Shaping a nanobody against a bacterial UPF0033 protein

An aspartate sits amid the site considered here, its negative charge set among hydrophobic side chains and lysines. The target is a bacterial UPF0033 domain-containing protein, and the binder is a 125-residue nanobody. Nothing here has been assayed: structures and effects on binding are all model predictions.

Target sequence: MTTEVKIDKVLDVKGLVCPRPMVMTMNTLKTMEKGQVLHIMANDSSTKHSIPALCERSGYKLVEMKDESGSISFVIQK

Starting binder: QVQLVESGGGSVQAGGSLRLSCAASGTTDSLYFFGWFRQAPGKEREGVAALASGSGTTYYADSVKGRFTVSLDNAKNTVYLQMNSLKPEDTALYYCAANSAGVASINSERDWDYWGQGTQVTVSA

In silico complex, binder last:
């Protein structure tokens, strides 16, 4: 882990498929305070579209998205 | 269903090292995250370090970054906390925690399902 951003919450949705990763991401972000940072670990390829779209629609900052050999990670600031 | 048993605590002089162990038993294949927490007298329990069991990703509190290392031995279902360059401020009851829900707060005890009994670490000046 090399990001300089402090992580407040972590969410593991590997093994889950659309729509569950996006729904769990939404629900997790609802529990967080503005400015807090969520690190998400996924492997469903639809998350590369659905999670950025959620961030744009909801005004969250997508700090980082990485795909490393099918392991897809996101860092989101509420 | 999951039991966590800490060991390795003790007394050490400032600058010394200790290694804590947390043996997990029961339905451990359902665990997503492991964490180490500590509670000093008169303070709230605070997060020290965490590890994602699948990816091996680690997370540390700023106060311990560079001094503490969390690791997992999957064959033994044992989580370790290597504590180097210990300071009197590190004196606390240290707890191992685990999460089976897949979402966890790194900096607070919220969202952690299973807890060990705690092991005392005392660092004298």
């Amino acid at each position: 882990m090399t990001t300089e951003v402090k992580i407040d919450k972590v969410l593991d949705v590997k093994g889950l498929v659309c729509p569950r990763p996006m729904v769990m991401t939404m629900n997790t972000l609802k529990t967080m305070e503005k400015g807090q940072v969520l690190h998400i670990m996924a492997n469903d390829s639809s998350t590369k579209h659905s999670i950025p779209a959620l961030c744009e629609r909801s005004g969250y900052k997508l700090v980082e998205m990485k795909d490393e050999s099918g392991s897809i990670s996101f860092v989101i600031q509420k | 269903q999951v039991q966590l048993v800490e060991s390795g605590g003790g007394s050490v002089q400032a600058g010394g090292s200790l290694r804590l162990s947390c043996a997990a038993s029961g339905t451990t294949d359902s665990l997503y995250f492991f964490g180490w927490f500590r509670q000093a007298p008169g303070k709230e329990r605070e997060g020290v370090a965490a590890l994602a069991s699948g990816s091996g990703t680690t997370y540390y509190a700023d106060s311990v970054k560079g001094r503490f290392t969390v690791s997992l031995d999957n064959a033994k279902n044992t989580v370790y906390l290597q504590m180097n360059s210990l300071k009197p401020e590190d004196t606390a009851l240290y707890y191992c925690a685990a999460n089976s829900a897949g979402v966890a707060s790194i900096n607070s005890e919220r969202d952690w399902d299973y807890w060990g009994q705690g092991t005392q670490v005392t660092v004298s000046a």

Numbering is sequential along each chain, not by an antibody scheme. At the start, the binder's CDR3 pairs backbone to backbone with target Asp8, Val10 and Asp12, while CDR1 and CDR2 cover neighbouring side chains. Every mutation is in the binder, and each mutant is built from and compared with the best design so far, called the reference.

Mutant 1. A52L enlarges a CDR2 alanine resting on target Met41. Judged against the reference, predicted binding is greatly diminished. No reliable complex emerges; leucine may be hard to accommodate among these neighbours.

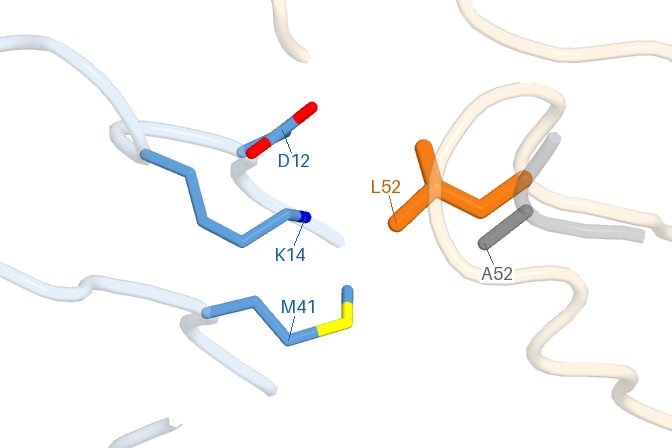
A52L near target Asp12, Lys14 and Met41, with the old side chain gray, the new one orange and target residues blue. The close-ups each come from a single predicted structure, whose polar contacts are dashed; a bond that most other predictions lack is treated as absent in the text.

Mutant 2. Y32F and F33D alter CDR1, where both rings touch target Asp12 and Phe33 also covers Val10 and Met41. In CDR3, G102R replaces Asp12's backbone partner, and S105E a serine against target Lys9. Modelled binding drops sharply, leaving no dependable pose. Burying an acid at 33 could be costly, but the four effects are inseparable.

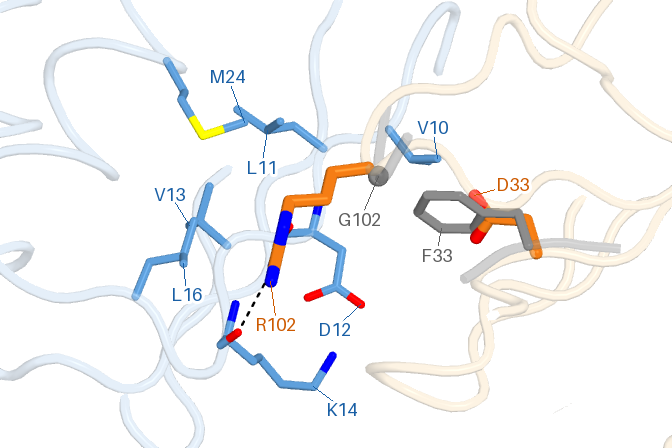
G102R and F33D around target Val10, Asp12, Leu16 and Met24.

Mutant 3. Y32T removes the ring lying on target Asp12. The predicted association is essentially unaltered, and the reference stays. Thr32 finds no lasting contact, so the ring appears dispensable.

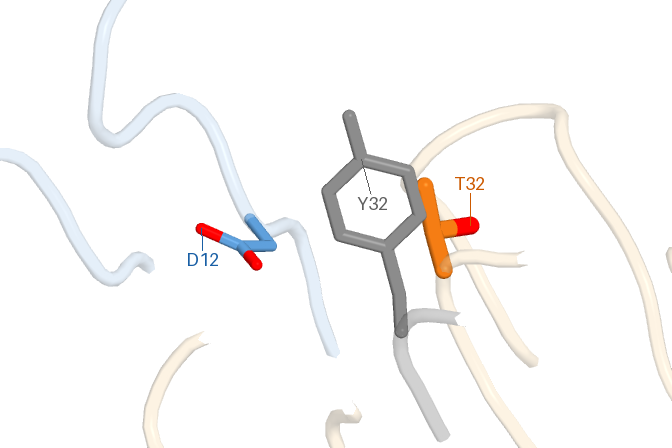
Y32T beside target Asp12.

Mutant 4. Y32P replaces that same ring, while I106F changes a CDR3 isoleucine nestled against target Ile7, Asp8 and Val10. This form is predicted to grip less tightly. Pro32 only grazes Asp12, and Phe106 keeps the backbone bond to Asp8 but loses the packing. Either change could be responsible.

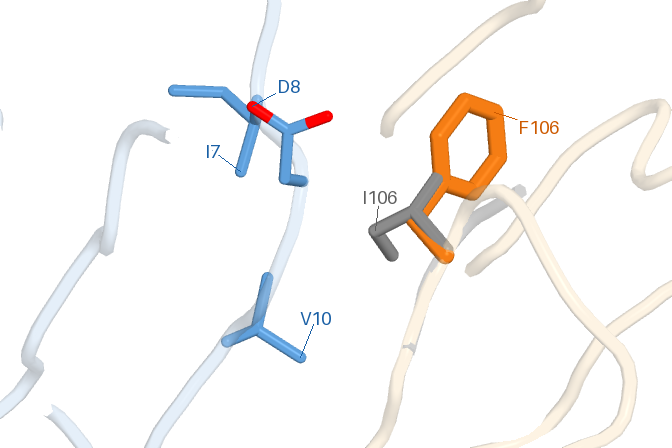
I106F with target Ile7, Asp8 and Val10.

Mutant 5. Y59H changes a CDR2 tyrosine that covers target Ile7, Val10 and His39 and hydrogen-bonds to the histidine. It confers much poorer predicted binding, with no trustworthy pose. The smaller, more polar ring probably covers this patch badly.

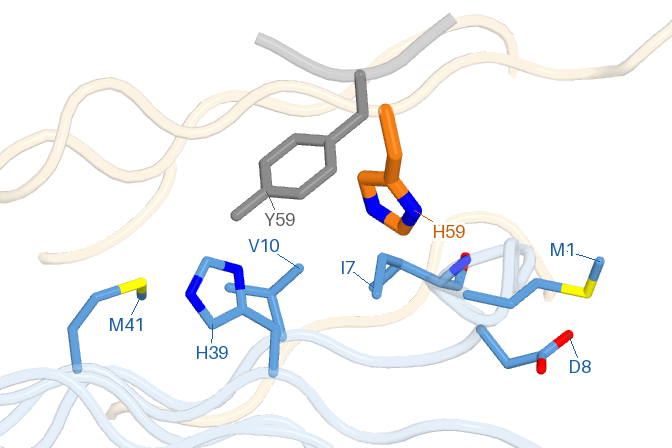
Y59H facing target Ile7, Val10 and His39.

Mutant 6. F33L, Y59F and I106F alter the residues surrounding target Val10, and T58V changes one brushing target Met1. Binding falls steeply, per the model, and docking becomes uncertain. Hydrophobicity alone is evidently not enough.

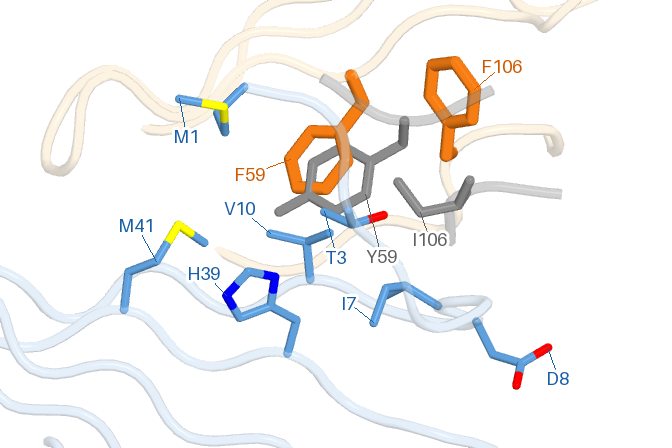
Y59F and I106F near target Ile7, Val10 and His39.

Mutant 7. I106R puts a charge where isoleucine meets target Ile7, Asp8 and Val10. The computed association is greatly weakened. No convincing complex forms, plausibly because arginine suits the nonpolar contact poorly.

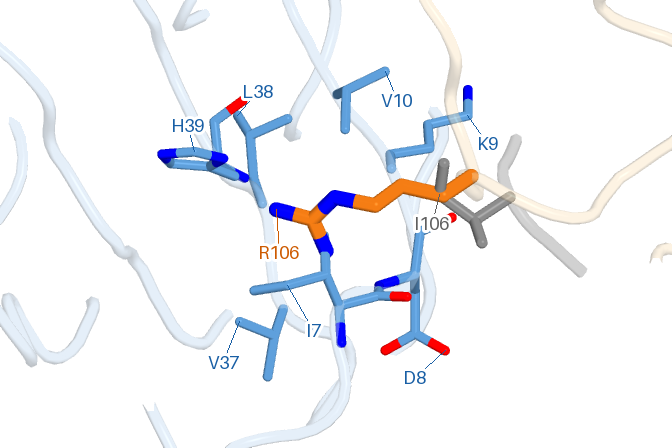
I106R drawn on the reference pose, with target Ile7, Asp8 and Val10.

Mutant 8. Y59F removes the hydroxyl near target His39, and I106V shortens the side chain on Ile7 and Val10. G102N replaces Asp12's backbone partner, and V103D a valine skimming target Lys9 to Leu11 and Thr28. This form is predicted to grip about as tightly and is not kept. Val106 preserves its contacts. Phe59 loses the His39 hydrogen bond, but Asn102 adds one to Asp12's backbone and reaches target Met24, while Asp103 bonds to Thr28. Gains may offset losses.

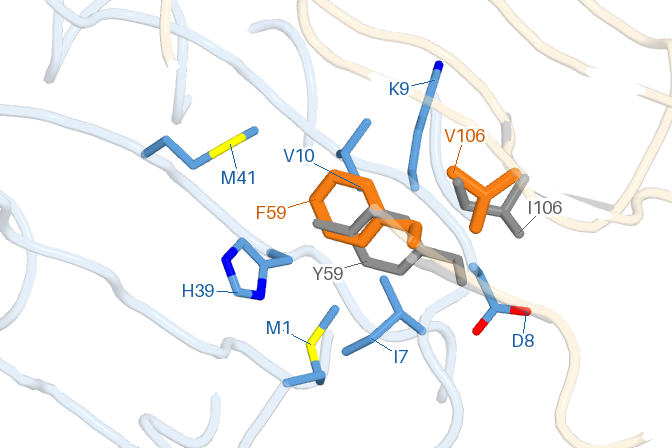
Y59F and I106V among target Ile7, Val10, His39 and Met41.

Mutant 9. Y59F now comes alone, removing the hydroxyl that bonds to target His39. Predicted binding is greatly diminished, with no settled pose. That bond seems important, and the accompanying mutations in mutant 8 presumably compensate for its loss.

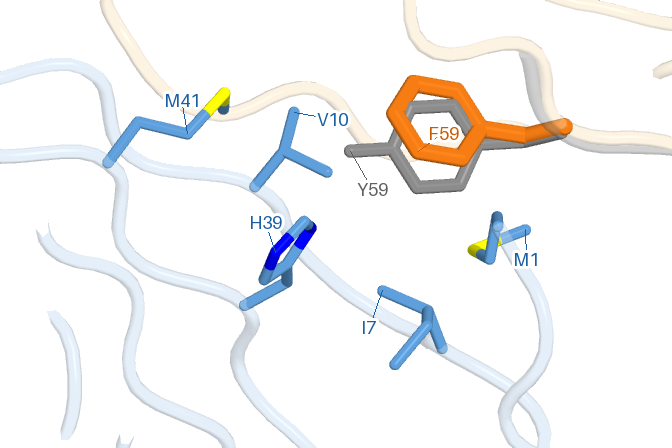
Y59F drawn on the reference pose, with target Val10 and His39.

Mutant 10. F33Y adds a hydroxyl to the ring covering target Val10, Asp12 and Met41. Modelled binding plunges, and no reliable arrangement is found. The hydroxyl may be awkward to bury here.

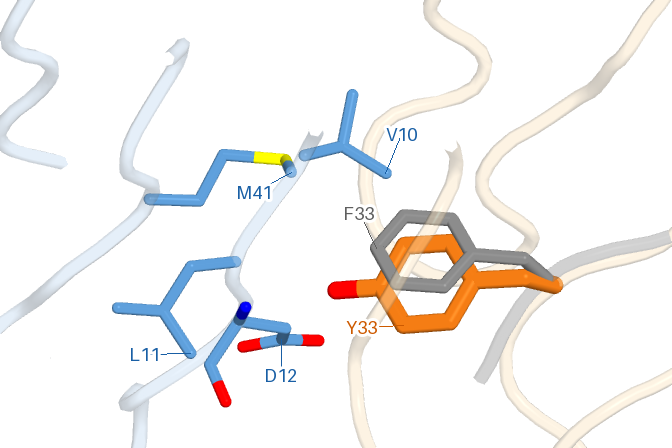
F33Y drawn on the reference pose, with target Val10, Asp12 and Met41.

Mutant 11. Y32S removes the ring on target Asp12, and G54S changes a CDR2 glycine without lasting target contact. The predicted association strengthens, making this the reference. Ser32 holds no contact, whereas Ser54 hydrogen-bonds to Asp12 and touches target Lys14. A hydroxyl suits a carboxylate, so Ser54 is the likelier contributor, though it is never tested alone.

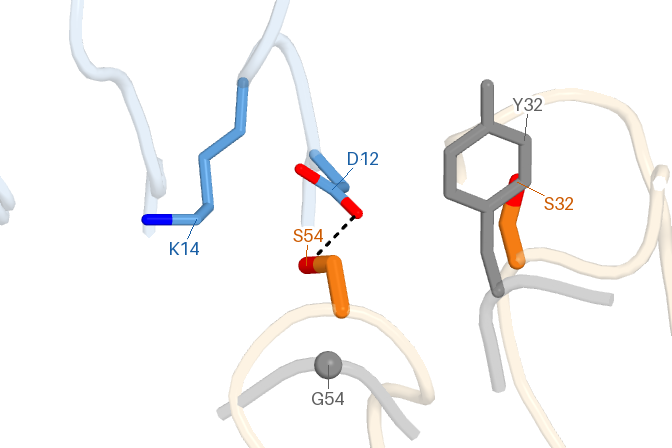
G54S and Y32S with target Asp12 and Lys14.

Mutant 12. G102R gives a long side chain to the glycine paired with target Asp12's backbone. This form is predicted to grip more tightly and becomes the reference. Arg102 keeps the pairing, adds hydrogen bonds to the backbone of Asp12 and Lys14, and lies against target Leu16 and Met24. Arginine's polar tip and hydrocarbon stem probably both help; mutant 2's loss then likely comes from its other mutations.

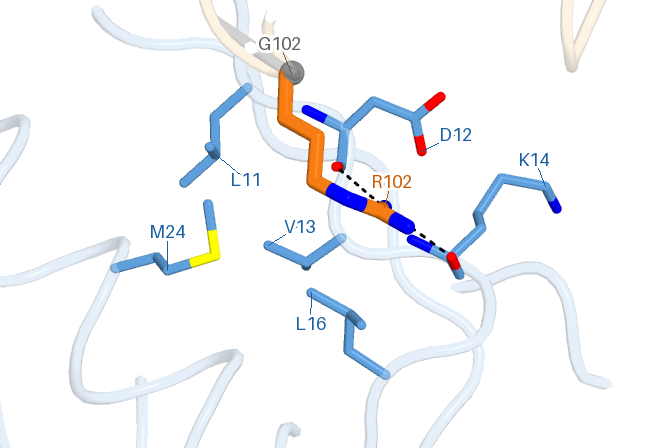
G102R with target Asp12, Lys14, Leu16 and Met24.

Mutant 13. F33Y and Y59S change the rings on target Val10, V103R a valine skimming Lys9, and N107D an asparagine bonded to target Asp8. Together they confer far poorer predicted binding and no credible pose. Losing Tyr59 and placing like charges near Lys9 and Asp8 are all possible causes.

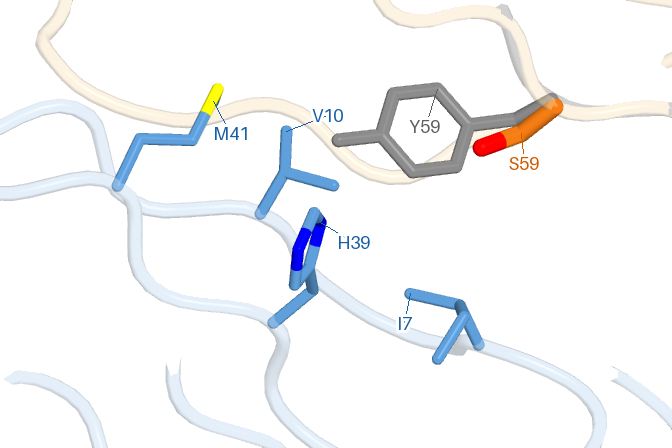
Y59S drawn on the reference pose, with target Ile7, Val10 and His39.

Mutant 14. I106R returns on the current reference, again replacing the packing on target Ile7, Asp8 and Val10. Binding drops, per the model. Arg106 bonds to the backbone of Ile7 and Asp8, but loses the packing and approaches target Lys6, where like charges probably repel.

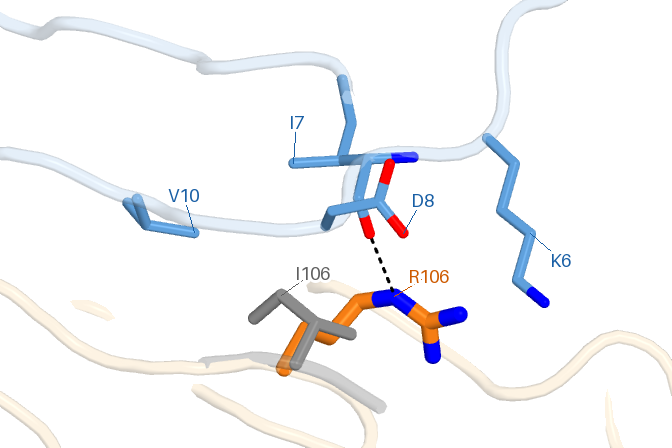
I106R with target Lys6, Ile7, Asp8 and Val10.

Mutant 15. S32F and S53V replace serines lacking steady contacts, A52L enlarges the alanine on target Met41, and S105D changes a serine grazing target Asp8 and Lys9. The computed association strengthens, and all four carry forward. Phe32 and Leu52 rest on target Asp12, Leu52 also on Met41, and Asp105 against Lys9; Val53 stays clear. Phe33 gives up Asp12 and Met41, suggesting a repacking that admits the leucine disfavoured in mutant 1. No single mutation can take the credit.

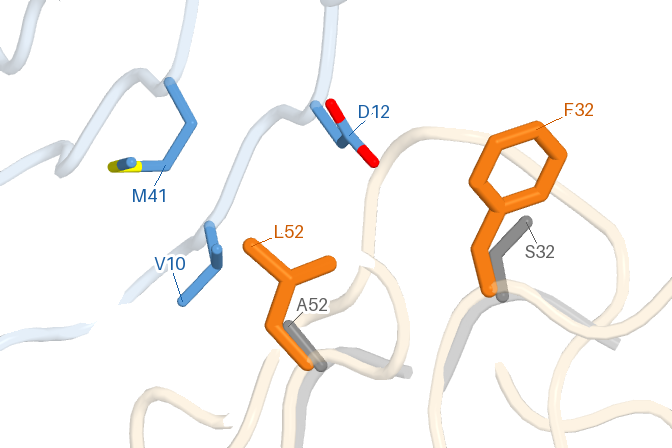
A52L and S32F with target Val10, Asp12 and Met41.

Mutant 16. S54R replaces the serine bonded to target Asp12, and S55T one brushing Lys14 and Met41. R102Y replaces the arginine reaching Leu16 and Met24, and N107G the asparagine bonded to Asp8. This form is predicted to grip far less tightly. Arg54 gains a salt bridge to Asp12, and Asp105 one to Lys9. However, Tyr102 lacks arginine's extra hydrogen bonds and Gly107 loses the bond to Asp8, which may outweigh those gains.

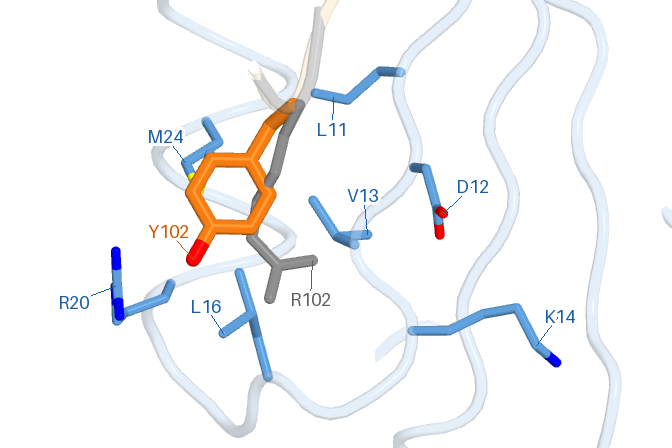
R102Y with target Asp12, Lys14, Leu16 and Met24.

Mutant 17. F33Y and I106F alter residues on target Val10, while S55T and D111S change light contacts with Lys14 and Lys9, respectively. Predicted binding is diminished. Yet Tyr33 bonds to the backbone of Val10 and Asp12, Phe106 keeps its packing, and Asp105 forms a salt bridge with Lys9. Although Ser111 loses touch with the target, the contacts do not clearly explain the decline.

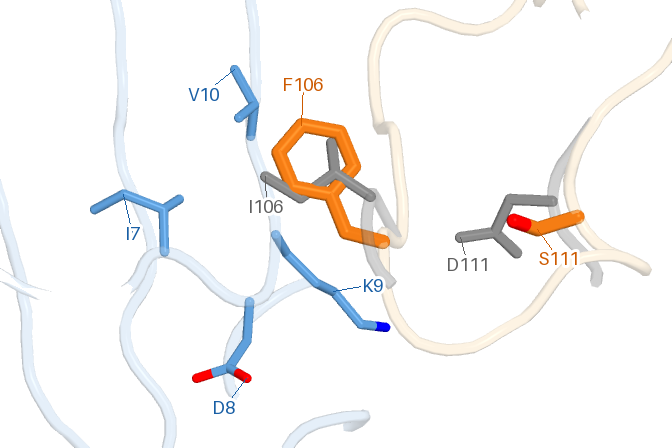
I106F and D111S with target Ile7, Lys9 and Val10.

Mutant 18. F32D and F33D replace rings on target Asp12 and Val10, Y59Q removes the tyrosine bonded to His39, and A104G changes Val10's backbone partner. Modelled binding drops steeply, with no dependable pose. Stripping three rings and adding acids near Asp12 plausibly undermines the interface.

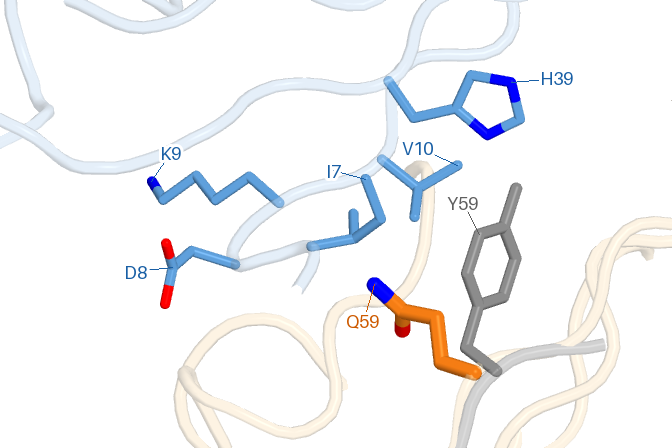
Y59Q drawn on the reference pose, with target Ile7, Val10 and His39.

The best design is mutant 15, carrying Y32F, A52L, S53V, G54S, G102R and S105D relative to the start. Its interface is confidently modelled, and its predicted binding is far better than the starting binder's.

Final binder: QVQLVESGGGSVQAGGSLRLSCAASGTTDSLFFFGWFRQAPGKEREGVAALLVSSGTTYYADSVKGRFTVSLDNAKNTVYLQMNSLKPEDTALYYCAANSARVADINSERDWDYWGQGTQVTVSA

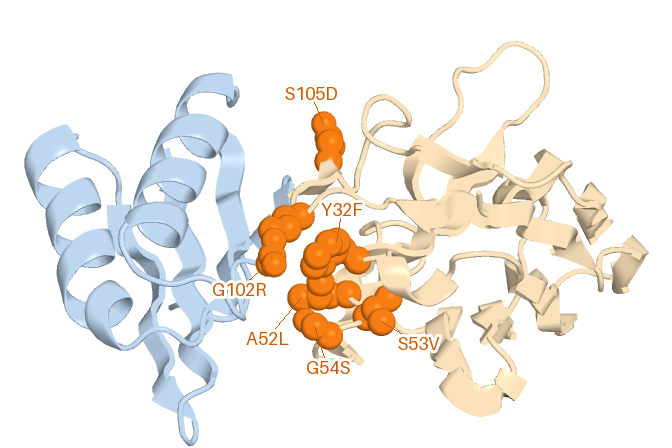
The final complex, with the target pale blue, the binder pale orange and side chains differing from the start as orange spheres.

For this target, the predictions favor a CDR3 whose positions 102, 104 and 106 pair with the backbone of target Asp12, Val10 and Asp8. Around target Val10 they favor Phe33, a branched aliphatic residue at 106, and Tyr59 with its hydrogen bond to His39. Arg102, reaching target Lys14, Leu16 and Met24, is the clearest single gain. Ser54 bonded to Asp12, Leu52 on Met41 and Asp105 beside Lys9 are supported only in combination, while Asn107 retains its bond to Asp8 and position 32 is comparatively tolerant. The predictions argue against arginine at 106, a hydroxyl added at 33, and replacing Tyr59 or enlarging position 52 without supporting changes.